# Reading a minibinder interface on adenylate kinase

The target is adenylate kinase from *Thermoplasma acidophilum*: MRSVITGVAGVGKTTVLDIVSKETGIKIVNYGTLMFDLAKKRGLVENRDQMRKLSRDIQIDLQKNAATEIGRMEDVIVDTHMSIKTPFGYLPGLPEWVLREINASAFIIIEADPELILRRRQNDPTRARDEDSVESIREHQEINRAFAAAYSIFSGATVKIITNEEGKPDKAAHDIIKVIAVD

The starting design is a 66-residue minibinder: RDASNYTDEEYFAELQEIVKEVKEKYGGSTGPAARADLLWWLYMFAIIFDDPNEALIDRAFDLFLQ

Computed backbone of the complex, before any changes:
Amino acid sequence: MRSVITGVAGVGKTTVLDIVSKETGIKIVNYGTLMFDLAKKRGLVENRDQMRKLSRDIQIDLQKNAATEIGRMEDVIVDTHMSIKTPFGYLPGLPEWVLREINASAFIIIEADPELILRRRQNDPTRARDEDSVESIREHQEINRAFAAAYSIFSGATVKIITNEEGKPDKAAHDIIKVIAVD
Amino acid sequence: RDASNYTDEEYFAELQEIVKEVKEKYGGSTGPAARADLLWWLYMFAIIFDDPNEALIDRAFDLFLQ
């Protein structure tokens, strides 16, 4: 079973996914990391920052190759973004050919209280660059639901929203495990 | 390298380079073709680094529109 998972920065996704991985042994693949690993194997880059300097055709090819690699996996959680916020609007994170190759059974959205997310971003040195409001974070979580719904129609998949309550990452992890049907 | 290894200055410097390259390619135009190309580069940057960093992306768009 292949699933796609997302959560906005500060939602606690890493903690929840670490529990899922330890309890089930399911492979968790970050899309950007897989693209980077494939580029390194092809001798195109040595460092992740060099990925930006690759030609557009090579970047598209790496994106397609990553989707093909994922499509060969039997049990996997794909860690990526369902949308990317820009001043010109939200971009879909999953283009049609990626959706087709992954052919996911479920789209899982980890959500949290927008006020909790804002506090985590403000207190995280690696996240100090995210100066959002509660309203902006709430909107992004709502938009991710809309994109997941569109992707689910294309794929015939389910959409599951899982709340990561403060202090209860085990509960969120167990809710994910129920969706991915792996023991 | 993940996003935790980048300072805001390094992250923004990469975004400034993207904006500069797009503006040079389209002769300073901010029309639909230039916007689409900018959005592609920012999409790939956000996916590859697994960190959209919306505040710095907003600043890069301000530079693009100047």

The target's site combines nonpolar surface (Met35, Ile84, Phe88, Leu91) with polar and charged groups (Asn30, Arg48, Asp49, Arg52, Arg56, His81). The binder's second helix lies across it, flanked by the first and third.

All structures and outcomes here are model predictions, untested by experiment. Each candidate is made from, and compared with, the best design so far, called the reference.

## Arg1 to Met

What happens when the binder's N-terminal Arg1 becomes Met? The candidate ranks lower. Arg1 only grazes the target's Arg48, whereas Met rests against its Phe36 and Asn47. Elsewhere, binder Ile47 loses contact with target His81, which may outweigh anything gained at the terminus.

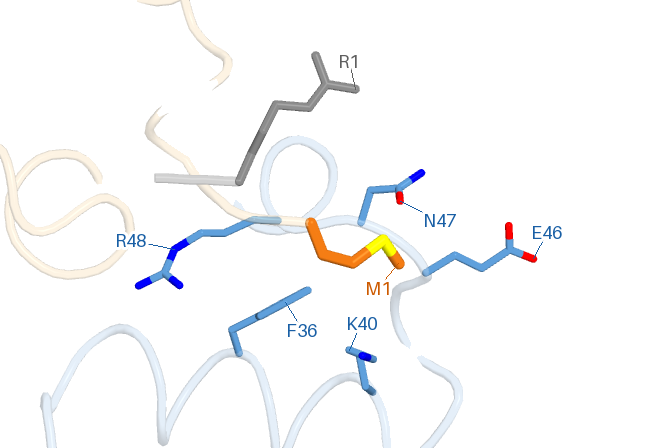
Arg1 to Met, with the old side chain in gray, the new one in orange and target residues, including Phe36 and Asn47, in blue. The close-ups each come from a single predicted structure, whose polar contacts are dashed; the text goes by what most predictions agree on, which may be fewer bonds.

## Glu14 to Lys, Glu21 to Asp and Trp41 to Asp

How do Glu14 to Lys and Glu21 to Asp in the first helix fare with Trp41 to Asp in the second? The candidate comes out ahead in the prediction and becomes the reference.

Glu14 pairs with the target's Arg52, while Lys14 forms a salt bridge with its Asp49. Asp21 keeps Glu21's bridge to Arg52, and Asp41 gives up the tryptophan's contact with target Gln59. Matching both target charges plausibly helps, though no single substitution can take the credit.

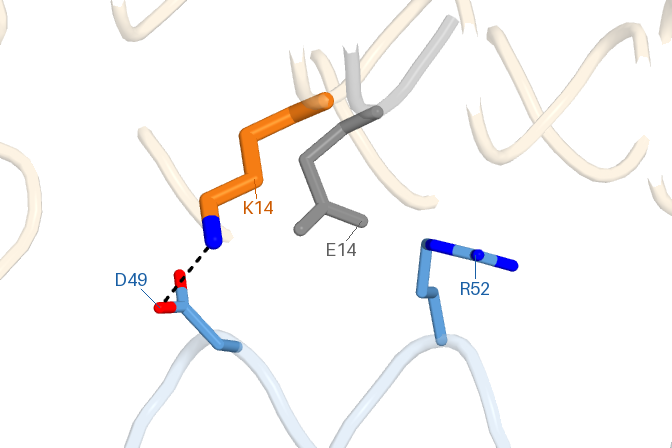
Glu14 to Lys beside target Asp49 and Arg52.

## Asp2 to Ser

Does changing Asp2 to Ser in the N-terminal loop matter? The ranking is essentially unchanged, and the reference stays. Neither side chain has a lasting contact with the target, which fits the result.

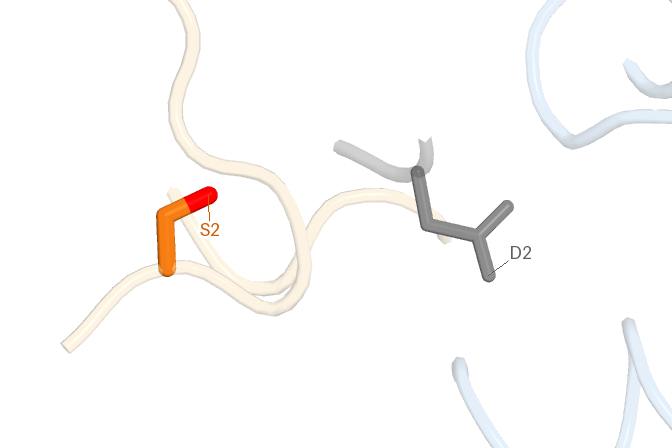
Asp2 to Ser, with the old binder overlaid on the new pose and no target residue close enough to draw.

## Lys14 to His

What if Lys14 in the first helix becomes His? The two rank about level, so Lys stays. His still touches the target's Asp49 but trades that salt bridge for a hydrogen bond to its Arg52. One polar interaction may roughly compensate for the other.

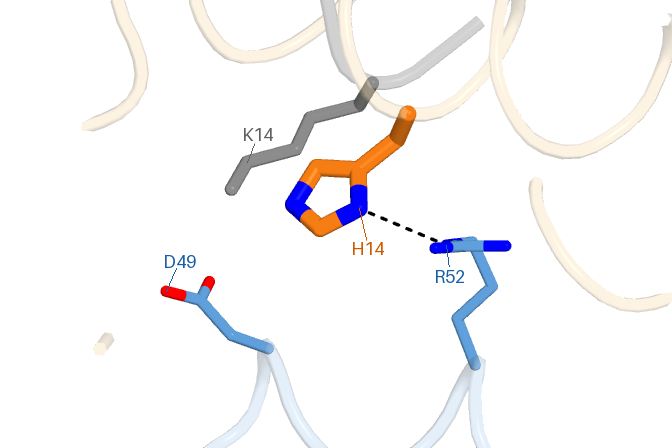
Lys14 to His with target Asp49 and Arg52.

## Asp2 to Ser, Phe49 to His and Asn53 to Asp

What comes of Phe49 to His, at the end of the second helix, plus the loop substitutions Asp2 to Ser and Asn53 to Asp? The ranking hardly moves, and the reference stands. His49 lies against the target's Arg48 as Phe does, suggesting that either flat ring can serve. Asp53 drops the asparagine's contact with target Arg127, and position 2 remains without a partner.

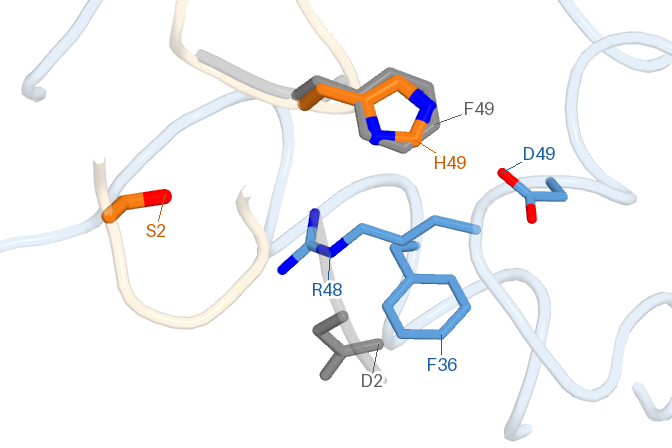
Phe49 to His and Asp2 to Ser, with target Phe36, Arg48 and Asp49.

## Arg35 to Tyr, Phe49 to Asp and Leu56 to Trp

How does the binder take Arg35 to Tyr and Phe49 to Asp in the second helix, with Leu56 to Trp in the third? The modelled interface deteriorates. Position 35 still meets the target's Phe88, and position 56 still only brushes its Ala128. The binder's new Asp49, however, scarcely reaches target Arg48, where Phe rests its ring. Losing that ring is a plausible cause, although it is not isolated.

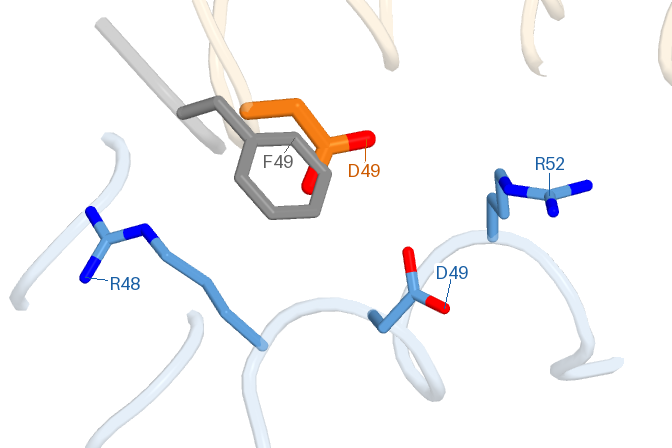
Binder Phe49 to Asp near the target's Arg48, Asp49 and Arg52.

## Leu39 to Met and Tyr43 to His

Where do Leu39 to Met and Tyr43 to His, both in the second helix, leave the design? It comes out far behind in the prediction. Met39 keeps leucine's target partners, Thr86, Phe88 and Leu91. His43 retains the hydrogen bond to target Gln63, but its bond to the target backbone moves from Gly93 to Pro92, and it no longer touches Ile84. The smaller ring may fill this spot less well, though Met39 could also contribute.

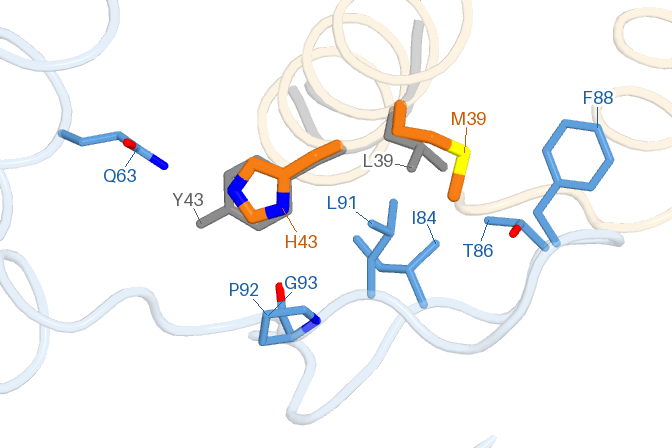
Tyr43 to His and Leu39 to Met among target Gln63, Ile84, Phe88 and Leu91.

## Tyr43 to His and Phe61 to Val

And if Tyr43 to His is paired with Phe61 to Val in the third helix? This candidate ranks worse than the reference. His43 again loses the target's Ile84, while Val61 keeps its Pro87 and Phe88 but misses Thr86. Both His43 candidates also separate binder Met44 from target Met35, hinting at a shift along the second helix.

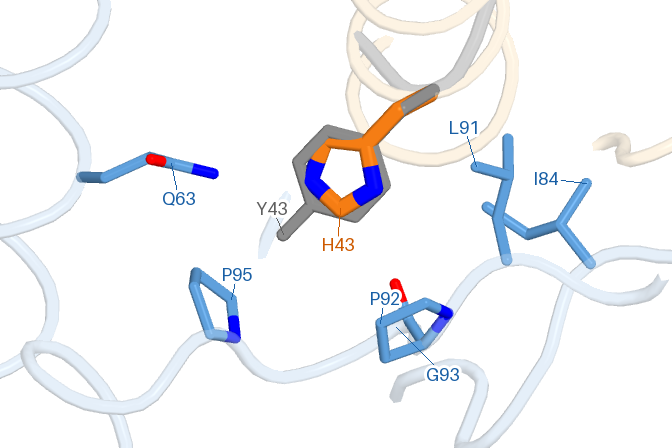
Tyr43 to His with target Gln63, Ile84, Pro92 and Gly93.

## Ile18 to Asp

What does Ile18 to Asp do in the first helix? The prediction is about even, and Ile stays. A nonpolar contact with the target's Arg52 becomes a salt bridge, but binder Asp21 loses its own bridge to that arginine. Arg52 appears simply to exchange partners.

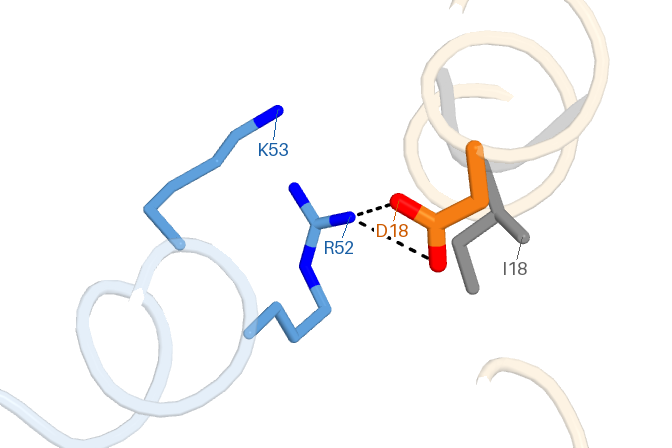
Ile18 to Asp beside target Arg52 and Lys53.

## Ile18 to Gln, Tyr43 to Ala and Asp50 to His

How do the helix substitutions Ile18 to Gln and Tyr43 to Ala combine with Asp50 to His, in the loop after the second helix? The candidate ranks far lower. Gln18 stays against target Arg52, but Ala43 loses tyrosine's hydrogen bonds to target Gln63 and Gly93 and hardly reaches Ile84. His50 keeps the bond to target Asn30 and loses the one to His81. Stripping interactions from both sites probably explains the drop, in unknown proportions.

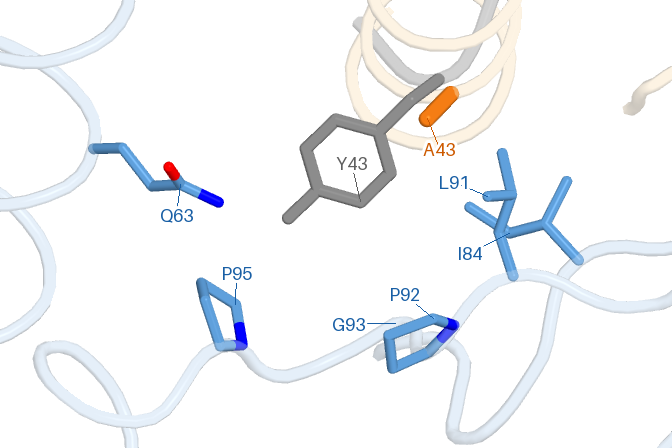
Tyr43 to Ala with target Gln63, Ile84, Leu91 and Gly93.

## Leu42 to Ile

Does changing Leu42 to its isomer Ile, in the second helix, register? The modelled interface improves, and this becomes the reference. Leu has no persistent target contact and Ile only skims the target's Thr86, so direct contacts explain little. Branching nearer the backbone might alter how the helix sits.

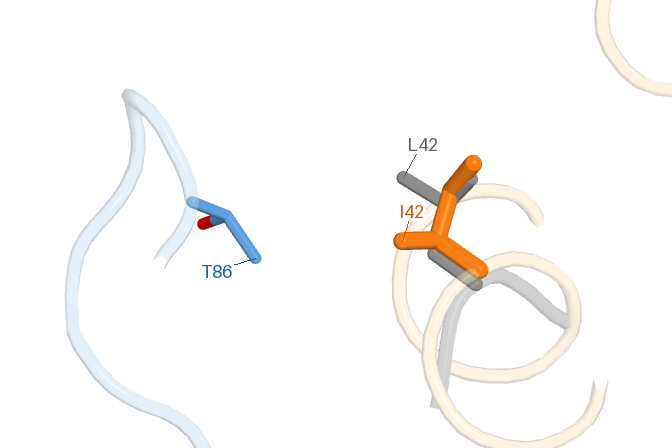
Leu42 to Ile near target Thr86.

## Asp50 to Tyr

What happens when the loop residue Asp50 becomes Tyr? The candidate comes out behind in the prediction. Asp hydrogen-bonds to the target's Asn30 and His81, despite the nearby negative charge of its Asp79. Tyr removes that repulsion, bonds to target Lys13 and Asp79, and holds His81 through its own backbone.

That looks attractive locally, but binder Asp21 and Asp37 lose salt bridges to target Lys53 and Arg56. Accommodating the large ring may disturb the wider interface.

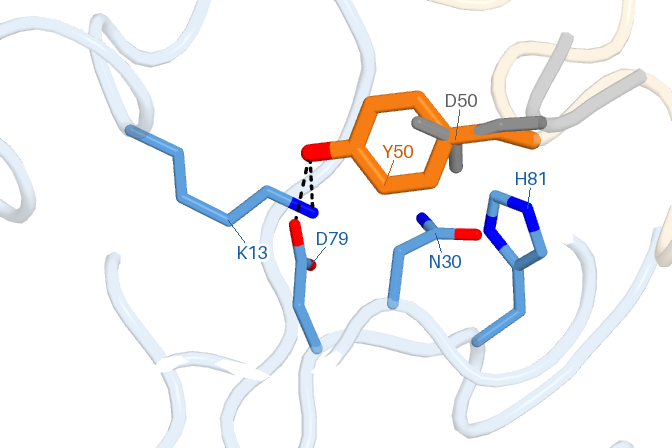
Asp50 to Tyr among target Lys13, Asn30, Asp79 and His81.

## Asp2 to Ser and Asp8 to Pro

What about Asp2 to Ser together with Asp8 to Pro, at the start of the first helix? The pair ranks slightly higher and is carried forward. Ser2 loses a faint contact with target Arg48. Pro8 stays against target Ala128 but gives up a hydrogen bond to its backbone and a contact with Arg127.

These contacts do not explain the gain. Proline often suits a helix's first turn, and Ser2 alone is neutral on an earlier reference, so Pro8 seems the likelier contributor.

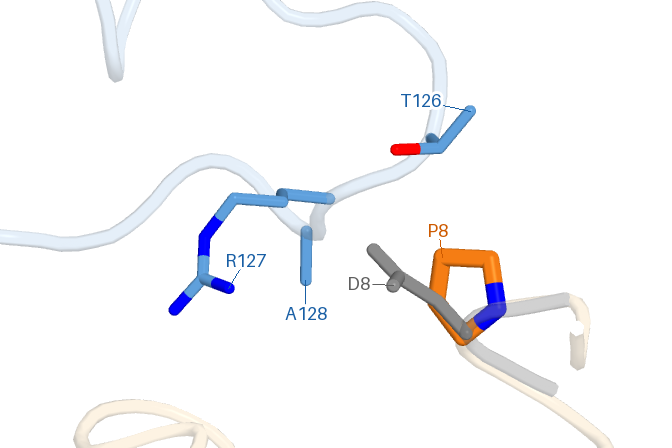
Asp8 to Pro beside target Thr126, Arg127 and Ala128.

## Ala3 to Trp and Leu56 to Phe

How do Ala3 to Trp in the N-terminal loop and Leu56 to Phe in the third helix fare? Together they rank worse. Ala3 lightly touches target Thr33 and Arg48, whereas Trp3 meets Thr126. Phe56 keeps leucine's contact with target Ala128. Meanwhile, binder Ile47 loses the target's Met35 and His81, so added bulk at the edge may compromise the center.

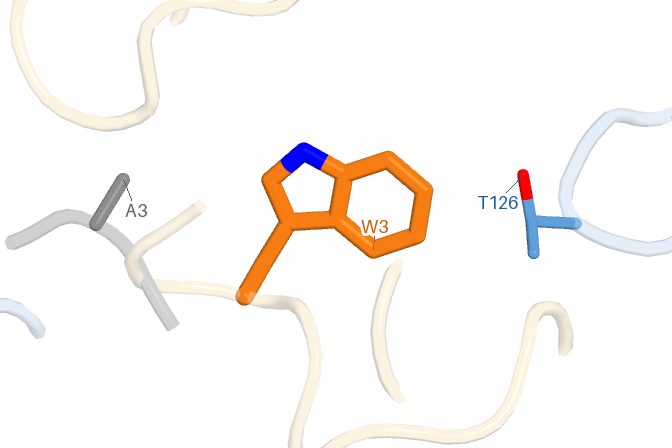
Ala3 to Trp near target Thr126, with the old binder overlaid on the new pose.

## Ala46 to Val

What follows from Ala46 to Val in the second helix? The candidate comes out slightly ahead in the prediction and becomes the reference. Both side chains touch the target's Ile84, and valine's extra methyl groups may fit it more snugly. Nearby, binder Trp40, Tyr43 and Ile47 gain contacts with target Trp97, Ile84 and Tyr31, respectively.

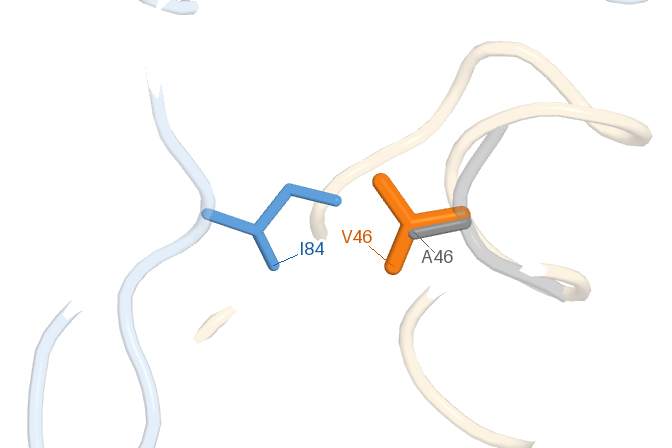
Ala46 to Val with target Ile84.

## Trp40 to Glu, Asp41 to Trp and Pro52 to Gln

What is the effect of Trp40 to Glu and Asp41 to Trp in the second helix, plus Pro52 to Gln in the following loop? The modelled interface deteriorates. Glu40 forms a salt bridge with target Arg56 but forfeits tryptophan's contacts with Gln59, Ile60 and Trp97. Position 41 goes from grazing target Arg52 to leaning on Arg56.

Where Pro52 rests on target His81, Gln adds hydrogen bonds to it and to the backbone of Ser83 and Lys85. The new polar interactions may fail to repay the lost nonpolar surface, though the substitutions cannot be separated.

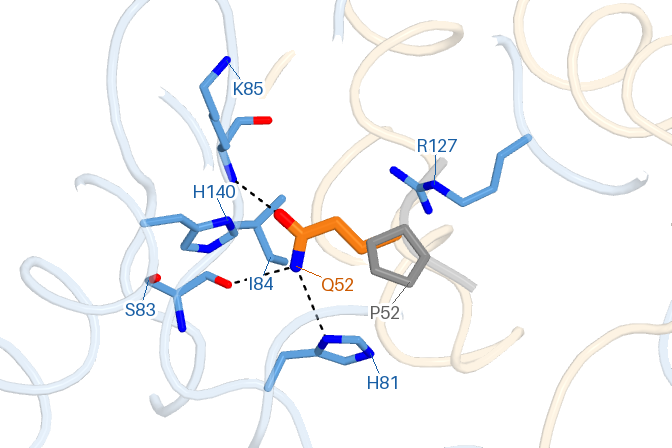
Pro52 to Gln among target His81, Ser83, Ile84 and Lys85.

## Ala33 to Glu

Does Ala33 to Glu, early in the second helix, shift the ranking? It stays about the same, and Ala is kept. Neither residue holds a contact with the target, so the added charge seems to have little to act on.

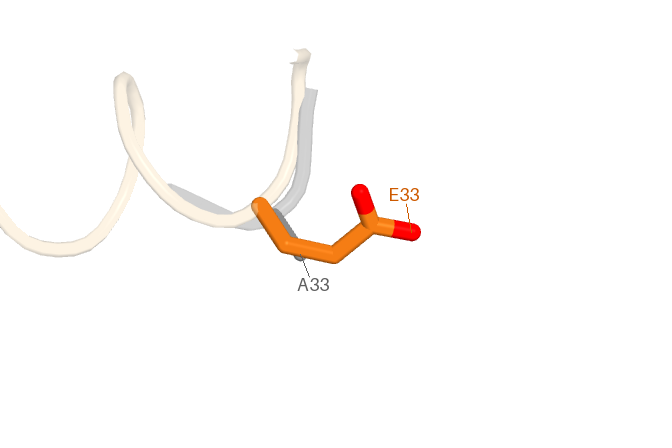
Ala33 to Glu, with no target residue near enough to draw.

## Val46 to Leu and Phe61 to Met

How does Val46 to Leu in the second helix combine with Phe61 to Met in the third? The candidate ranks far worse. Leu46 still touches target Ile84, while Met61 keeps target Pro87 and Phe88 but loses Thr86. Binder Ile47 also parts from target Tyr31 and Met35, and binder Trp40 from target Trp97. Leucine may be too bulky, methionine may be a poor replacement for the ring, or both.

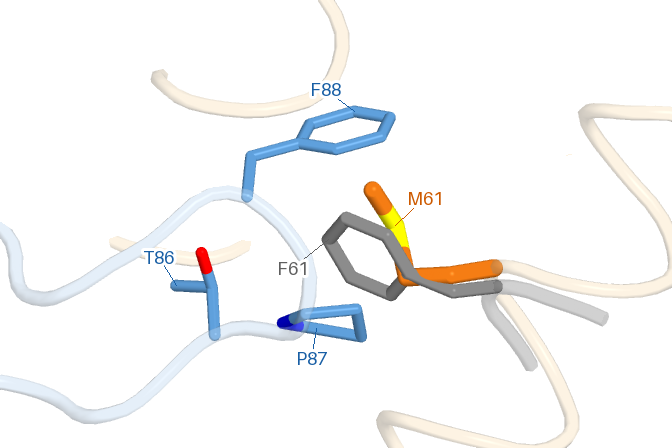
Phe61 to Met beside target Thr86, Pro87 and Phe88.

## What this target wants from a binder

The best design carries Asp2 to Ser, Asp8 to Pro, Glu14 to Lys, Glu21 to Asp, Trp41 to Asp, Leu42 to Ile and Ala46 to Val. It ranks far higher than the start, and its interface is predicted with confidence.

Its sequence is: RSASNYTPEEYFAKLQEIVKDVKEKYGGSTGPAARADLLWDIYMFVIIFDDPNEALIDRAFDLFLQ

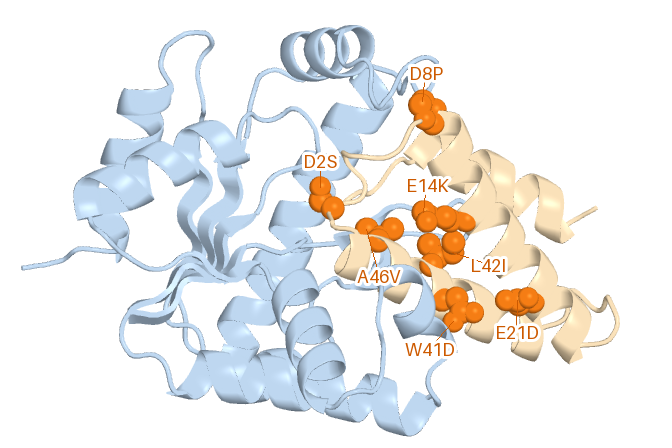
The whole final complex, with the target in pale blue, the binder in pale orange and side chains that differ from the start as orange spheres.

The predictions favor a largely nonpolar face on the binder's second helix. Leu39, Trp40, Met44, Ile47 and Ile48 cover the target's Phe88, Ile60, Met35 and Ile84, while binder Tyr43 supplies both a large ring and a hydrogen bond to the target backbone. Ile is preferred to Leu at position 42, and Val slightly to Ala at 46. On the third helix, Phe61 spans target Thr86, Pro87 and Phe88.

Around this core, the favored design matches charges: binder Lys14 with target Asp49, and binder Asp21 and Asp37 with target Arg52 and Arg56. It keeps a ring at position 49 against target Arg48, and a compact Asp50 bonded to target Asn30 and His81.

The predictions argue against Met at binder position 1 and Tyr at 50. On evidence from combined substitutions only, they also discourage replacing Trp40, Tyr43 or Phe61, placing Leu at 46 or Asp at 49, and adding aromatic bulk at 3 and 56. A new local contact is best judged by what happens to the rest of the interface.